Researcher: The target is the CRISPR-associated endoribonuclease Cas2 from a Thermoprotei archaeon.

Target sequence: MLYLIIYDITEDKIRYRISQIIMDWGGERIQYSAFKIELEPEELNNLLLKLKTIIGHTRGRITAVPICAKDLEKIITLINNYNLPRKDIIL

Starting minibinder: QERYRATIVARASKEGGVAVQAERRRIGGTIVFPEEAYFPDDEEVEDDADVEFEEVSIDSEGNLHVRATITSAEEFRRAIRRAVARFREWRRRQ

Predicted structure:
């Protein structure tokens, strides 16, 4: 199953460790704090438990969104070299 | 052989060490491949000269900005480490 993993973690050291673990599990980075990954649901649960341990008591949030391949192909990304708009553009 | 434009920003982390935000874009392409890294103060980095920087500057917040052309993910990682070495050198001179 495909997932988008999105996190918001303020501590630089913890955020880096999180990203390395997600990549070790086969995640592909799509934004600074967002990855896509293909995992079985049980594997995702194991990953999230590991990430929770690394976060410990540090302020942060991790969201995992299941997404089918058809909808993943429809993702719209706007890139702006000055100030990137944070909203998707619907055509 | 595919070539990428790399943009690297290094800054001092509030936790100590150097935080890096970087991206690369294939020359002629529109897709951006972002990257983040963190280097604690006790982690040595080599100023390996096999990646040439095309542009190096310091902004008003004291952050180092680097532009380079690279051909692989390994070259990108080396460029990031070299940028950290240059940032540390610049800070020592201040």
């Amino acid at each position: 199953m495909l997932y988008l993993i999105i996190y918001d973690i303020t501590e630089d050291k913890i955020r880096y460790r999180i990203s390395q673990i997600i990549m070790d599990w086969g995640g592909e980075r799509i934004q600074y704090s967002a990855f896509k990954i293909e995992l079985e649901p049980e594997e995702l649960n194991n990953l999230l438990l590991k990430l929770k341990t690394i976060i410990g008591h540090t302020r942060g949030r991790i969201t995992a969104v299941p997404i089918c391949a058809k909808d993943l192909e429809k993702i719209i990304t706007l890139i702006n070299n000055y100030n990137l708009p944070r909203k998707d553009i619907i055509l | 052989q595919e070539r990428y434009r790399a943009t690297i920003v290094a800054r001092a982390s509030k936790e100590g060490g150097v935080a890096v935000q970087a991206e690369r874009r294939r020359i002629g392409g529109t897709i951006v491949f972002p990257e983040e890294a963190y280097f604690p103060d006790d982690e040595e980095v080599e100023d390996d000269a096999d990646v040439e920087f095309e542009e190096v500057s310091i902004d008003s917040e004291g952050n180092l900005h680097v532009r380079a052309t690279i051909t692989s993910a390994e070259e990108f990682r080396r460029a990031i480490r070299r940028a950290v070495a240059r940032f540390r050198e610049w800070r020592r001179r201040q």

Modeller: All structures and binding outcomes here are computed predictions, and none comes from an assay.

Researcher: Is the binder with R25Y and E35R affinity-enhancing, affinity-reducing or neutral?

Modeller: Affinity-reducing, as predicted. Binder E35, on strand 3, forms a salt bridge with target R29, and arginine replaces that attraction with a like charge, a plausible cost. On strand 2, R25Y gives up faint contact with target I79 and N81. Binder E23 gains a hydrogen bond to target Y32, but the starting design stays.

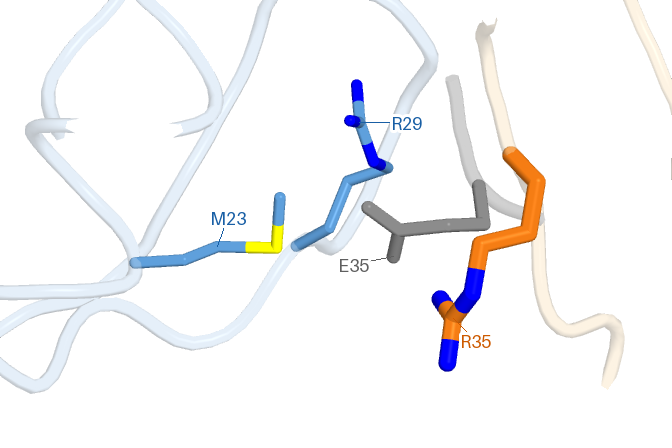
E35R near target M23 and R29, with the old side chain gray, the new one orange and target residues blue. Here and below, any dashes link polar atoms that lie close in one sampled model; the text follows the consensus of the predictions, so the two can differ.

Researcher: Would you label E35D with Y38H beneficial, detrimental or neutral?

Modeller: Strongly detrimental in the prediction, with no reliable pose. Aspartate keeps the charge facing target R29, so suspicion falls on strand 3's Y38. Its ring lies against target D12, K13 and Y16, which the smaller histidine may cover poorly.

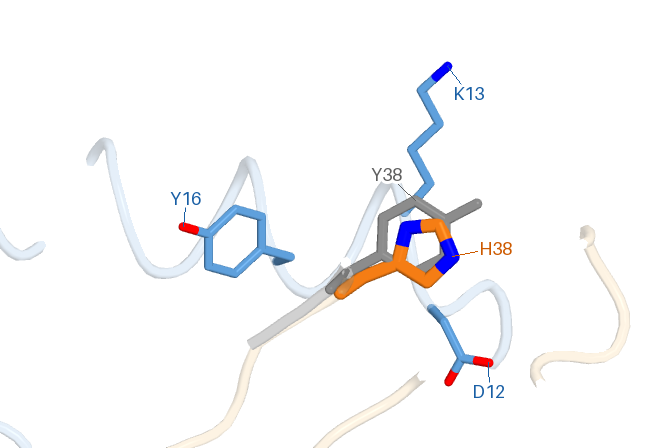
Y38H laid onto the earlier pose, beside target D12, K13 and Y16.

Researcher: How does E35I with A37G stack up against the running best?

Modeller: Far behind on predicted binding, without a dependable placement. Isoleucine cannot pair with target R29. Binder A37 only grazes target Y16, but glycine there may loosen strand 3.

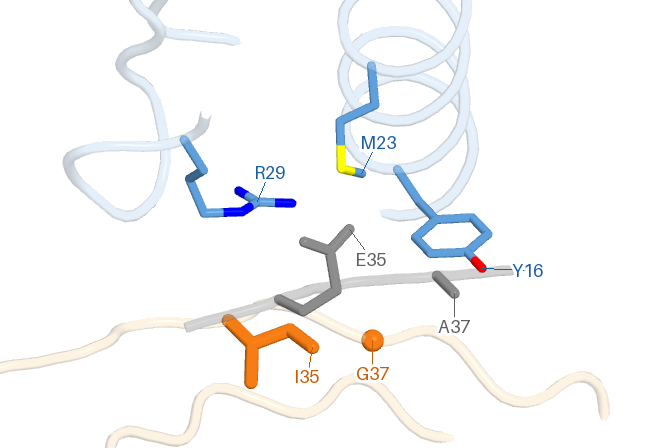
E35I and A37G with target Y16, M23 and R29.

Researcher: Would you expect T30D to destabilise the complex?

Modeller: No, it is predicted to stabilise it, and becomes the running best. The contacts don't explain why: this loop threonine just brushes target I79, and the aspartate has no lasting partner.

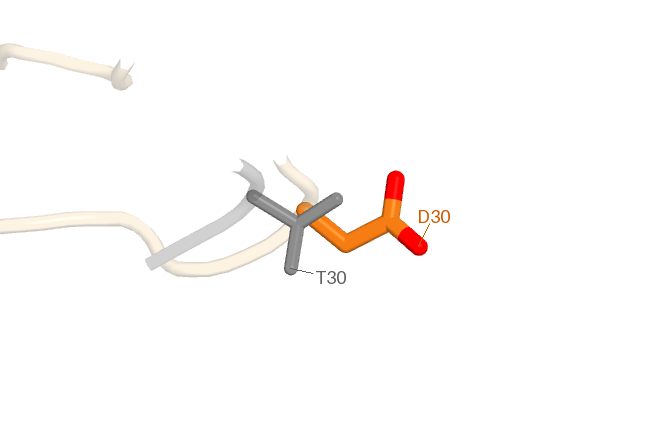
T30D, with no target residue close enough to draw.

Researcher: How would you classify E35D with A37F?

Modeller: Affinity-enhancing in the model, and both edits carry forward. The shorter acid still bridges to target R29, while phenylalanine rests against target Y16, which alanine hardly reached. Binder A22 also gains a backbone hydrogen bond to target Y32. The added aromatic packing is a likely contributor, though neither edit is isolated.

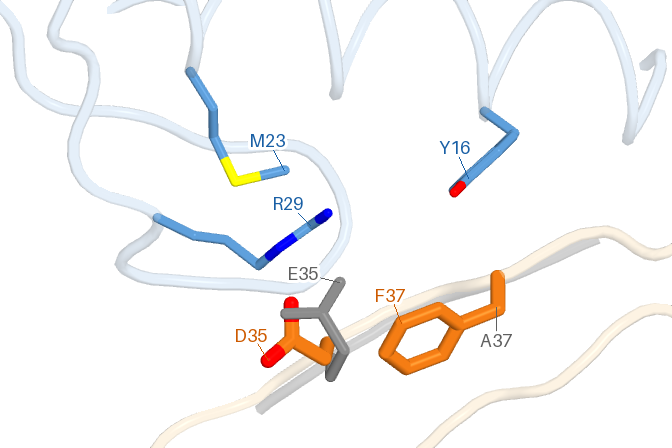
E35D and A37F with target Y16, M23 and R29.

Researcher: Which label fits Q21R?

Modeller: Neutral for predicted binding, so it is not kept. Both side chains lean on target Y32 from strand 2. Arginine also brings positive charge near target R15, apparently at little net cost.

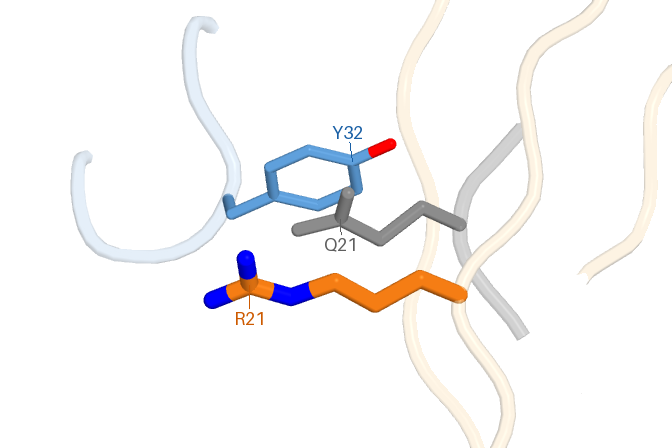
Q21R beside target Y32.

Researcher: Where does E15I with Y38H stand against the running best?

Modeller: Far behind, with no trustworthy pose predicted. Binder E15, in a loop, lies against target E11 and hydrogen-bonds to the backbone of D12, despite sharing their charge. Isoleucine's side chain cannot make that bond, and the Y38 packing is altered too, so either edit could be responsible.

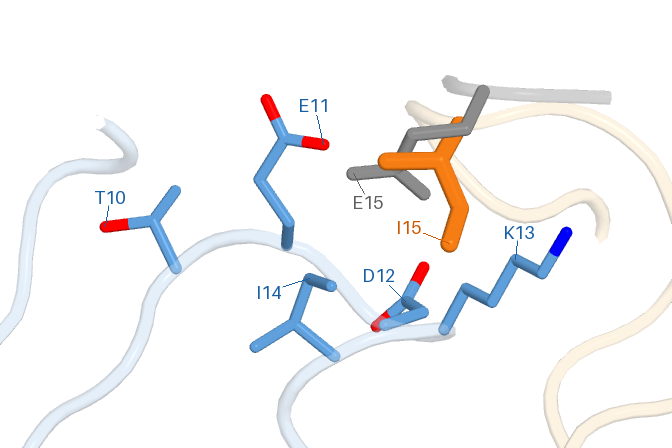
E15I laid onto the earlier pose, beside target T10 through I14.

Researcher: Would E15I with I58V destabilise the complex?

Modeller: Yes, severely in the prediction, leaving the placement uncertain. Binder I58, on strand 4, makes a backbone hydrogen bond with target I89, which valine could in principle keep. That points tentatively to the loss of E15's polar side chain.

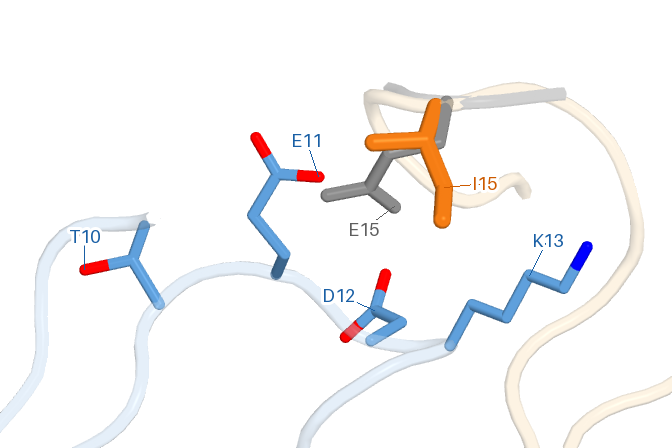
E15I laid onto the earlier pose, beside target T10 through K13.

Researcher: What class does E15R with D35R fall into?

Modeller: Strongly affinity-reducing by prediction, with no credible pose. Arginine at 15 might seem suited to target E11 and D12, but it cannot accept a backbone hydrogen bond as glutamate can. At 35 it would confront target R29 with like charge. The two effects cannot be separated.

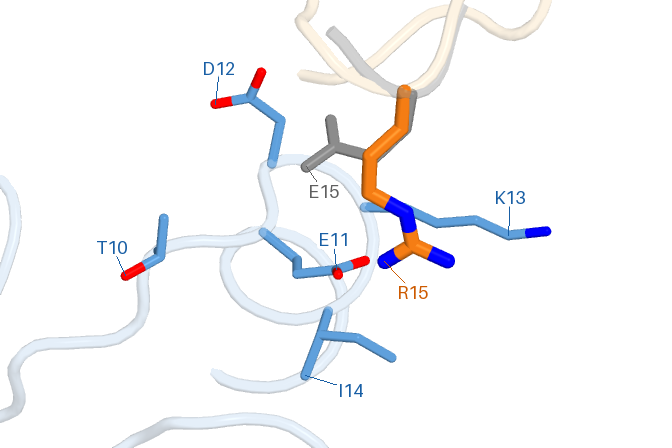
E15R laid onto the earlier pose, beside target T10 through I14.

Researcher: Is V32T with E36F beneficial, detrimental or neutral?

Modeller: Heavily detrimental as modelled, and no binding position is convincing. Binder E36, on strand 3, bridges to target R15 and R29 and rests on Y32. Phenylalanine cannot form those salt bridges. Threonine also makes the loop's greasy contact with target I79 more polar, a possible second cost.

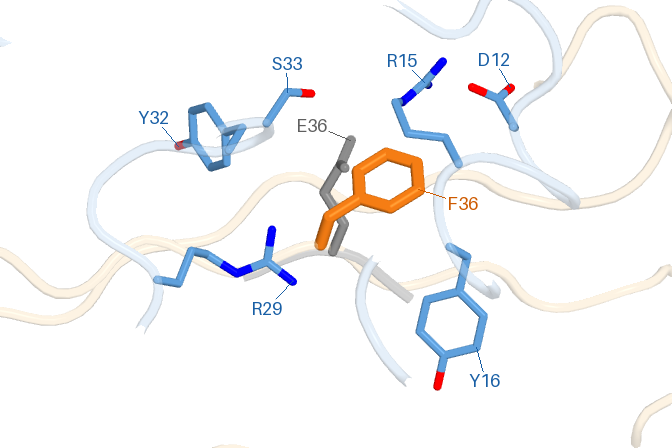
E36F among target D12, R15, Y16, R29, Y32 and S33.

Researcher: How does F37A with H65L compare with the running best?

Modeller: Far behind in computed binding, with the pose unresolved. Alanine removes the ring that meets target Y16, and leucine replaces a strand 5 histidine lying against target R86. Either loss could matter.

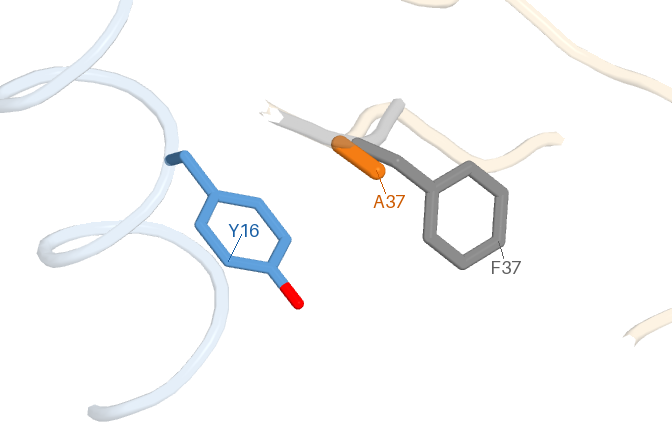
F37A laid onto the earlier pose, beside target Y16.

Researcher: Do you expect D35V with S60N to destabilise the complex?

Modeller: Yes, greatly, according to the model. Valine only skims target R29 and Y32, so the salt bridge goes, as does binder A22's backbone bond to Y32. Loop position 60 has no stable contact either way, making D35V the likelier cause.

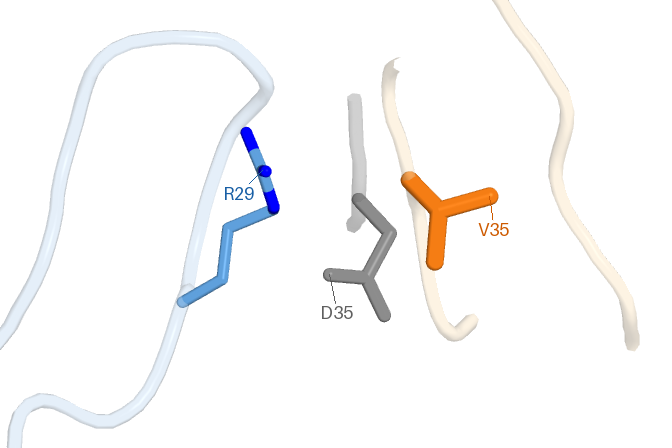
D35V beside target R29.

Researcher: How do you classify D30W with I58Y?

Modeller: Sharply affinity-reducing in the prediction. Tryptophan, like the aspartate, scarcely reaches target I79. With tyrosine at 58, the backbone bond to target I89 disappears, perhaps because the bulky ring disturbs how the two chains line up.

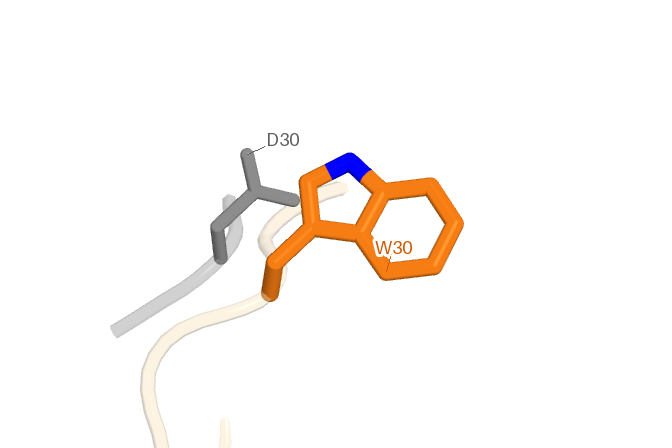
D30W, with no target residue close enough to draw.

Researcher: What label goes on D35Y with A73K?

Modeller: Very detrimental, as computed. Tyrosine trades the salt bridge to target R29 for glancing contact with R29 and Y32. Position 73, in helix 1, makes no steady contact before or after. Binder V56 gains packing on target L91, apparently too little to compensate.

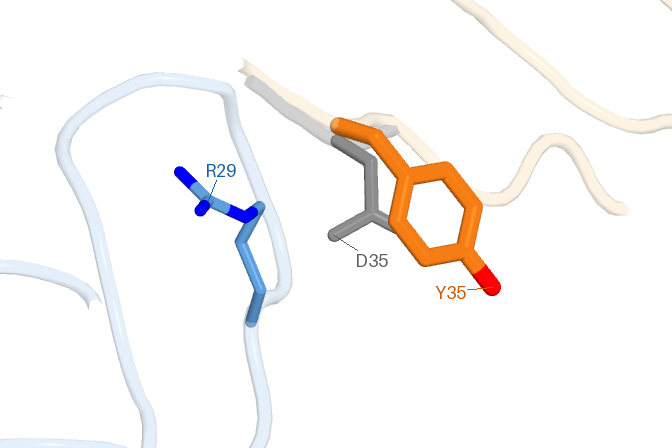
D35Y beside target R29.

Researcher: How does E23F with P40D stack up?

Modeller: Ahead on predicted binding, and it becomes the running best. On strand 2, phenylalanine gives up a hydrogen bond to target Y32 and settles against target Y82, which binder V32 now contacts too. Loop position 40, previously without a partner, gains a salt bridge to target K13. Aromatic packing and charge pairing may both help.

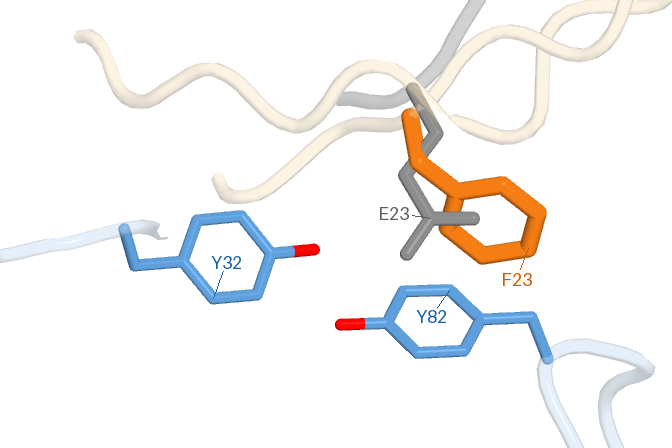
E23F with target Y32 and Y82.

Researcher: Would E15Y with D35L destabilise the complex?

Modeller: Yes, a large loss of stability is predicted. Tyrosine keeps the packing on target E11 but loses the bond to D12's backbone, and leucine has no salt bridge to target R29. Removing like charge near E11 and D12 seems not to offset these polar losses.

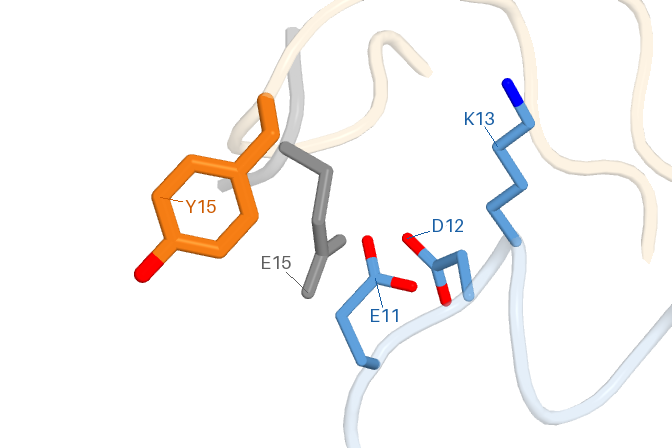
E15Y beside target E11, D12 and K13.

Researcher: On this running best, how would you classify F37A with H65L?

Modeller: Affinity-reducing in the model, though less drastically than before. Alanine retains only a trace of the contact with target Y16. Position 65 shifts its faint contact from target L84 to R86, and binder R67 gains a hydrogen bond to L84's backbone. The missing ring is the more evident loss.

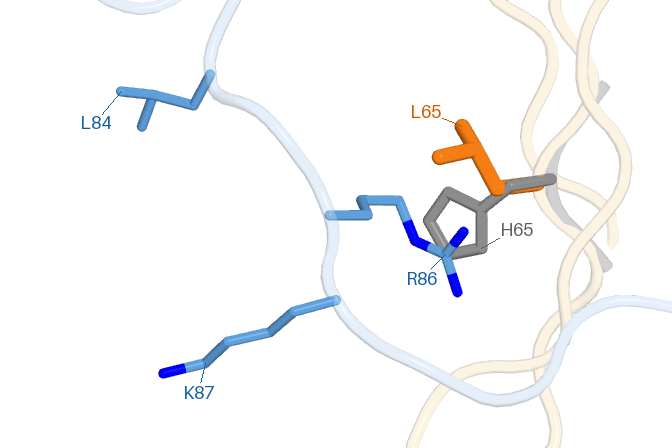
H65L near target L84, R86 and K87.

Researcher: Which label suits E36D with F37A?

Modeller: Strongly detrimental by prediction. The shorter acid bridges to target R29 instead of R15 and no longer rests on Y32, while alanine again gives up the packing on target Y16. Binder V56 gains a backbone bond to target L91, which does not rescue it. Length, as well as charge, may matter at 36.

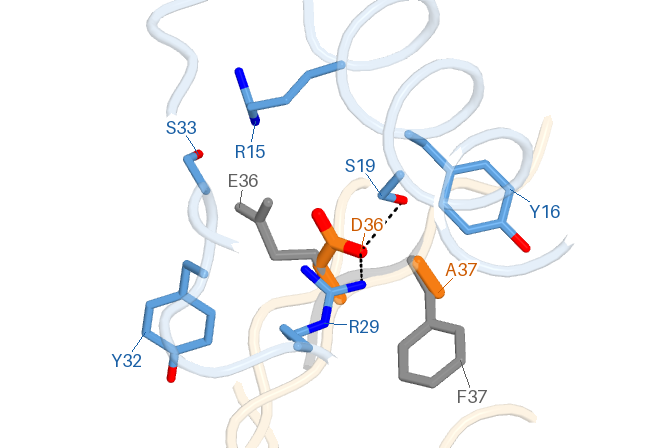
E36D and F37A with target R15, Y16, S19, R29, Y32 and S33.

Researcher: Which design is best overall?

Modeller: The one carrying E23F, T30D, E35D, A37F and P40D. Its predicted binding is far better than the start's, and its interface is modelled with confidence.

Final sequence: QERYRATIVARASKEGGVAVQAFRRRIGGDIVFPDEFYFDDDEEVEDDADVEFEEVSIDSEGNLHVRATITSAEEFRRAIRRAVARFREWRRRQ

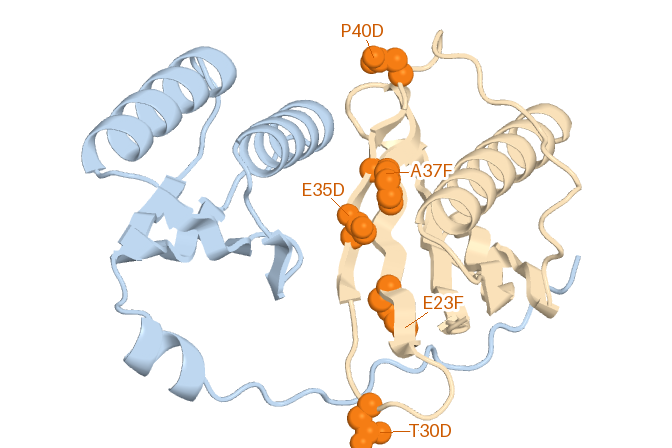
The final complex, target pale blue and binder pale orange, with side chains that differ from the start as orange spheres.

Researcher: What does this target want from a binder?

Modeller: The predictions favor acids facing its basic residues: an acid at binder 35 for target R29, glutamate at 36 for R15, and aspartate at 40 for K13. They also favor rings against its tyrosines, with binder F37 and Y38 on target Y16, and F23, alongside V32, on target Y82.

Around target D12, the best design keeps binder R11's salt bridge and hydrogen bonds from S13 and E15. Binder A22 and I58 bond through their backbones to target Y32 and I89, and D30 helps for no visible reason.

Most edits come in pairs, so individual blame is inferred. Still, the predictions argue against basic or hydrophobic residues at 35, smaller side chains at 37 or 38, a bulky ring at 58, and replacing E36 or E15, even though E15 sits beside like charges.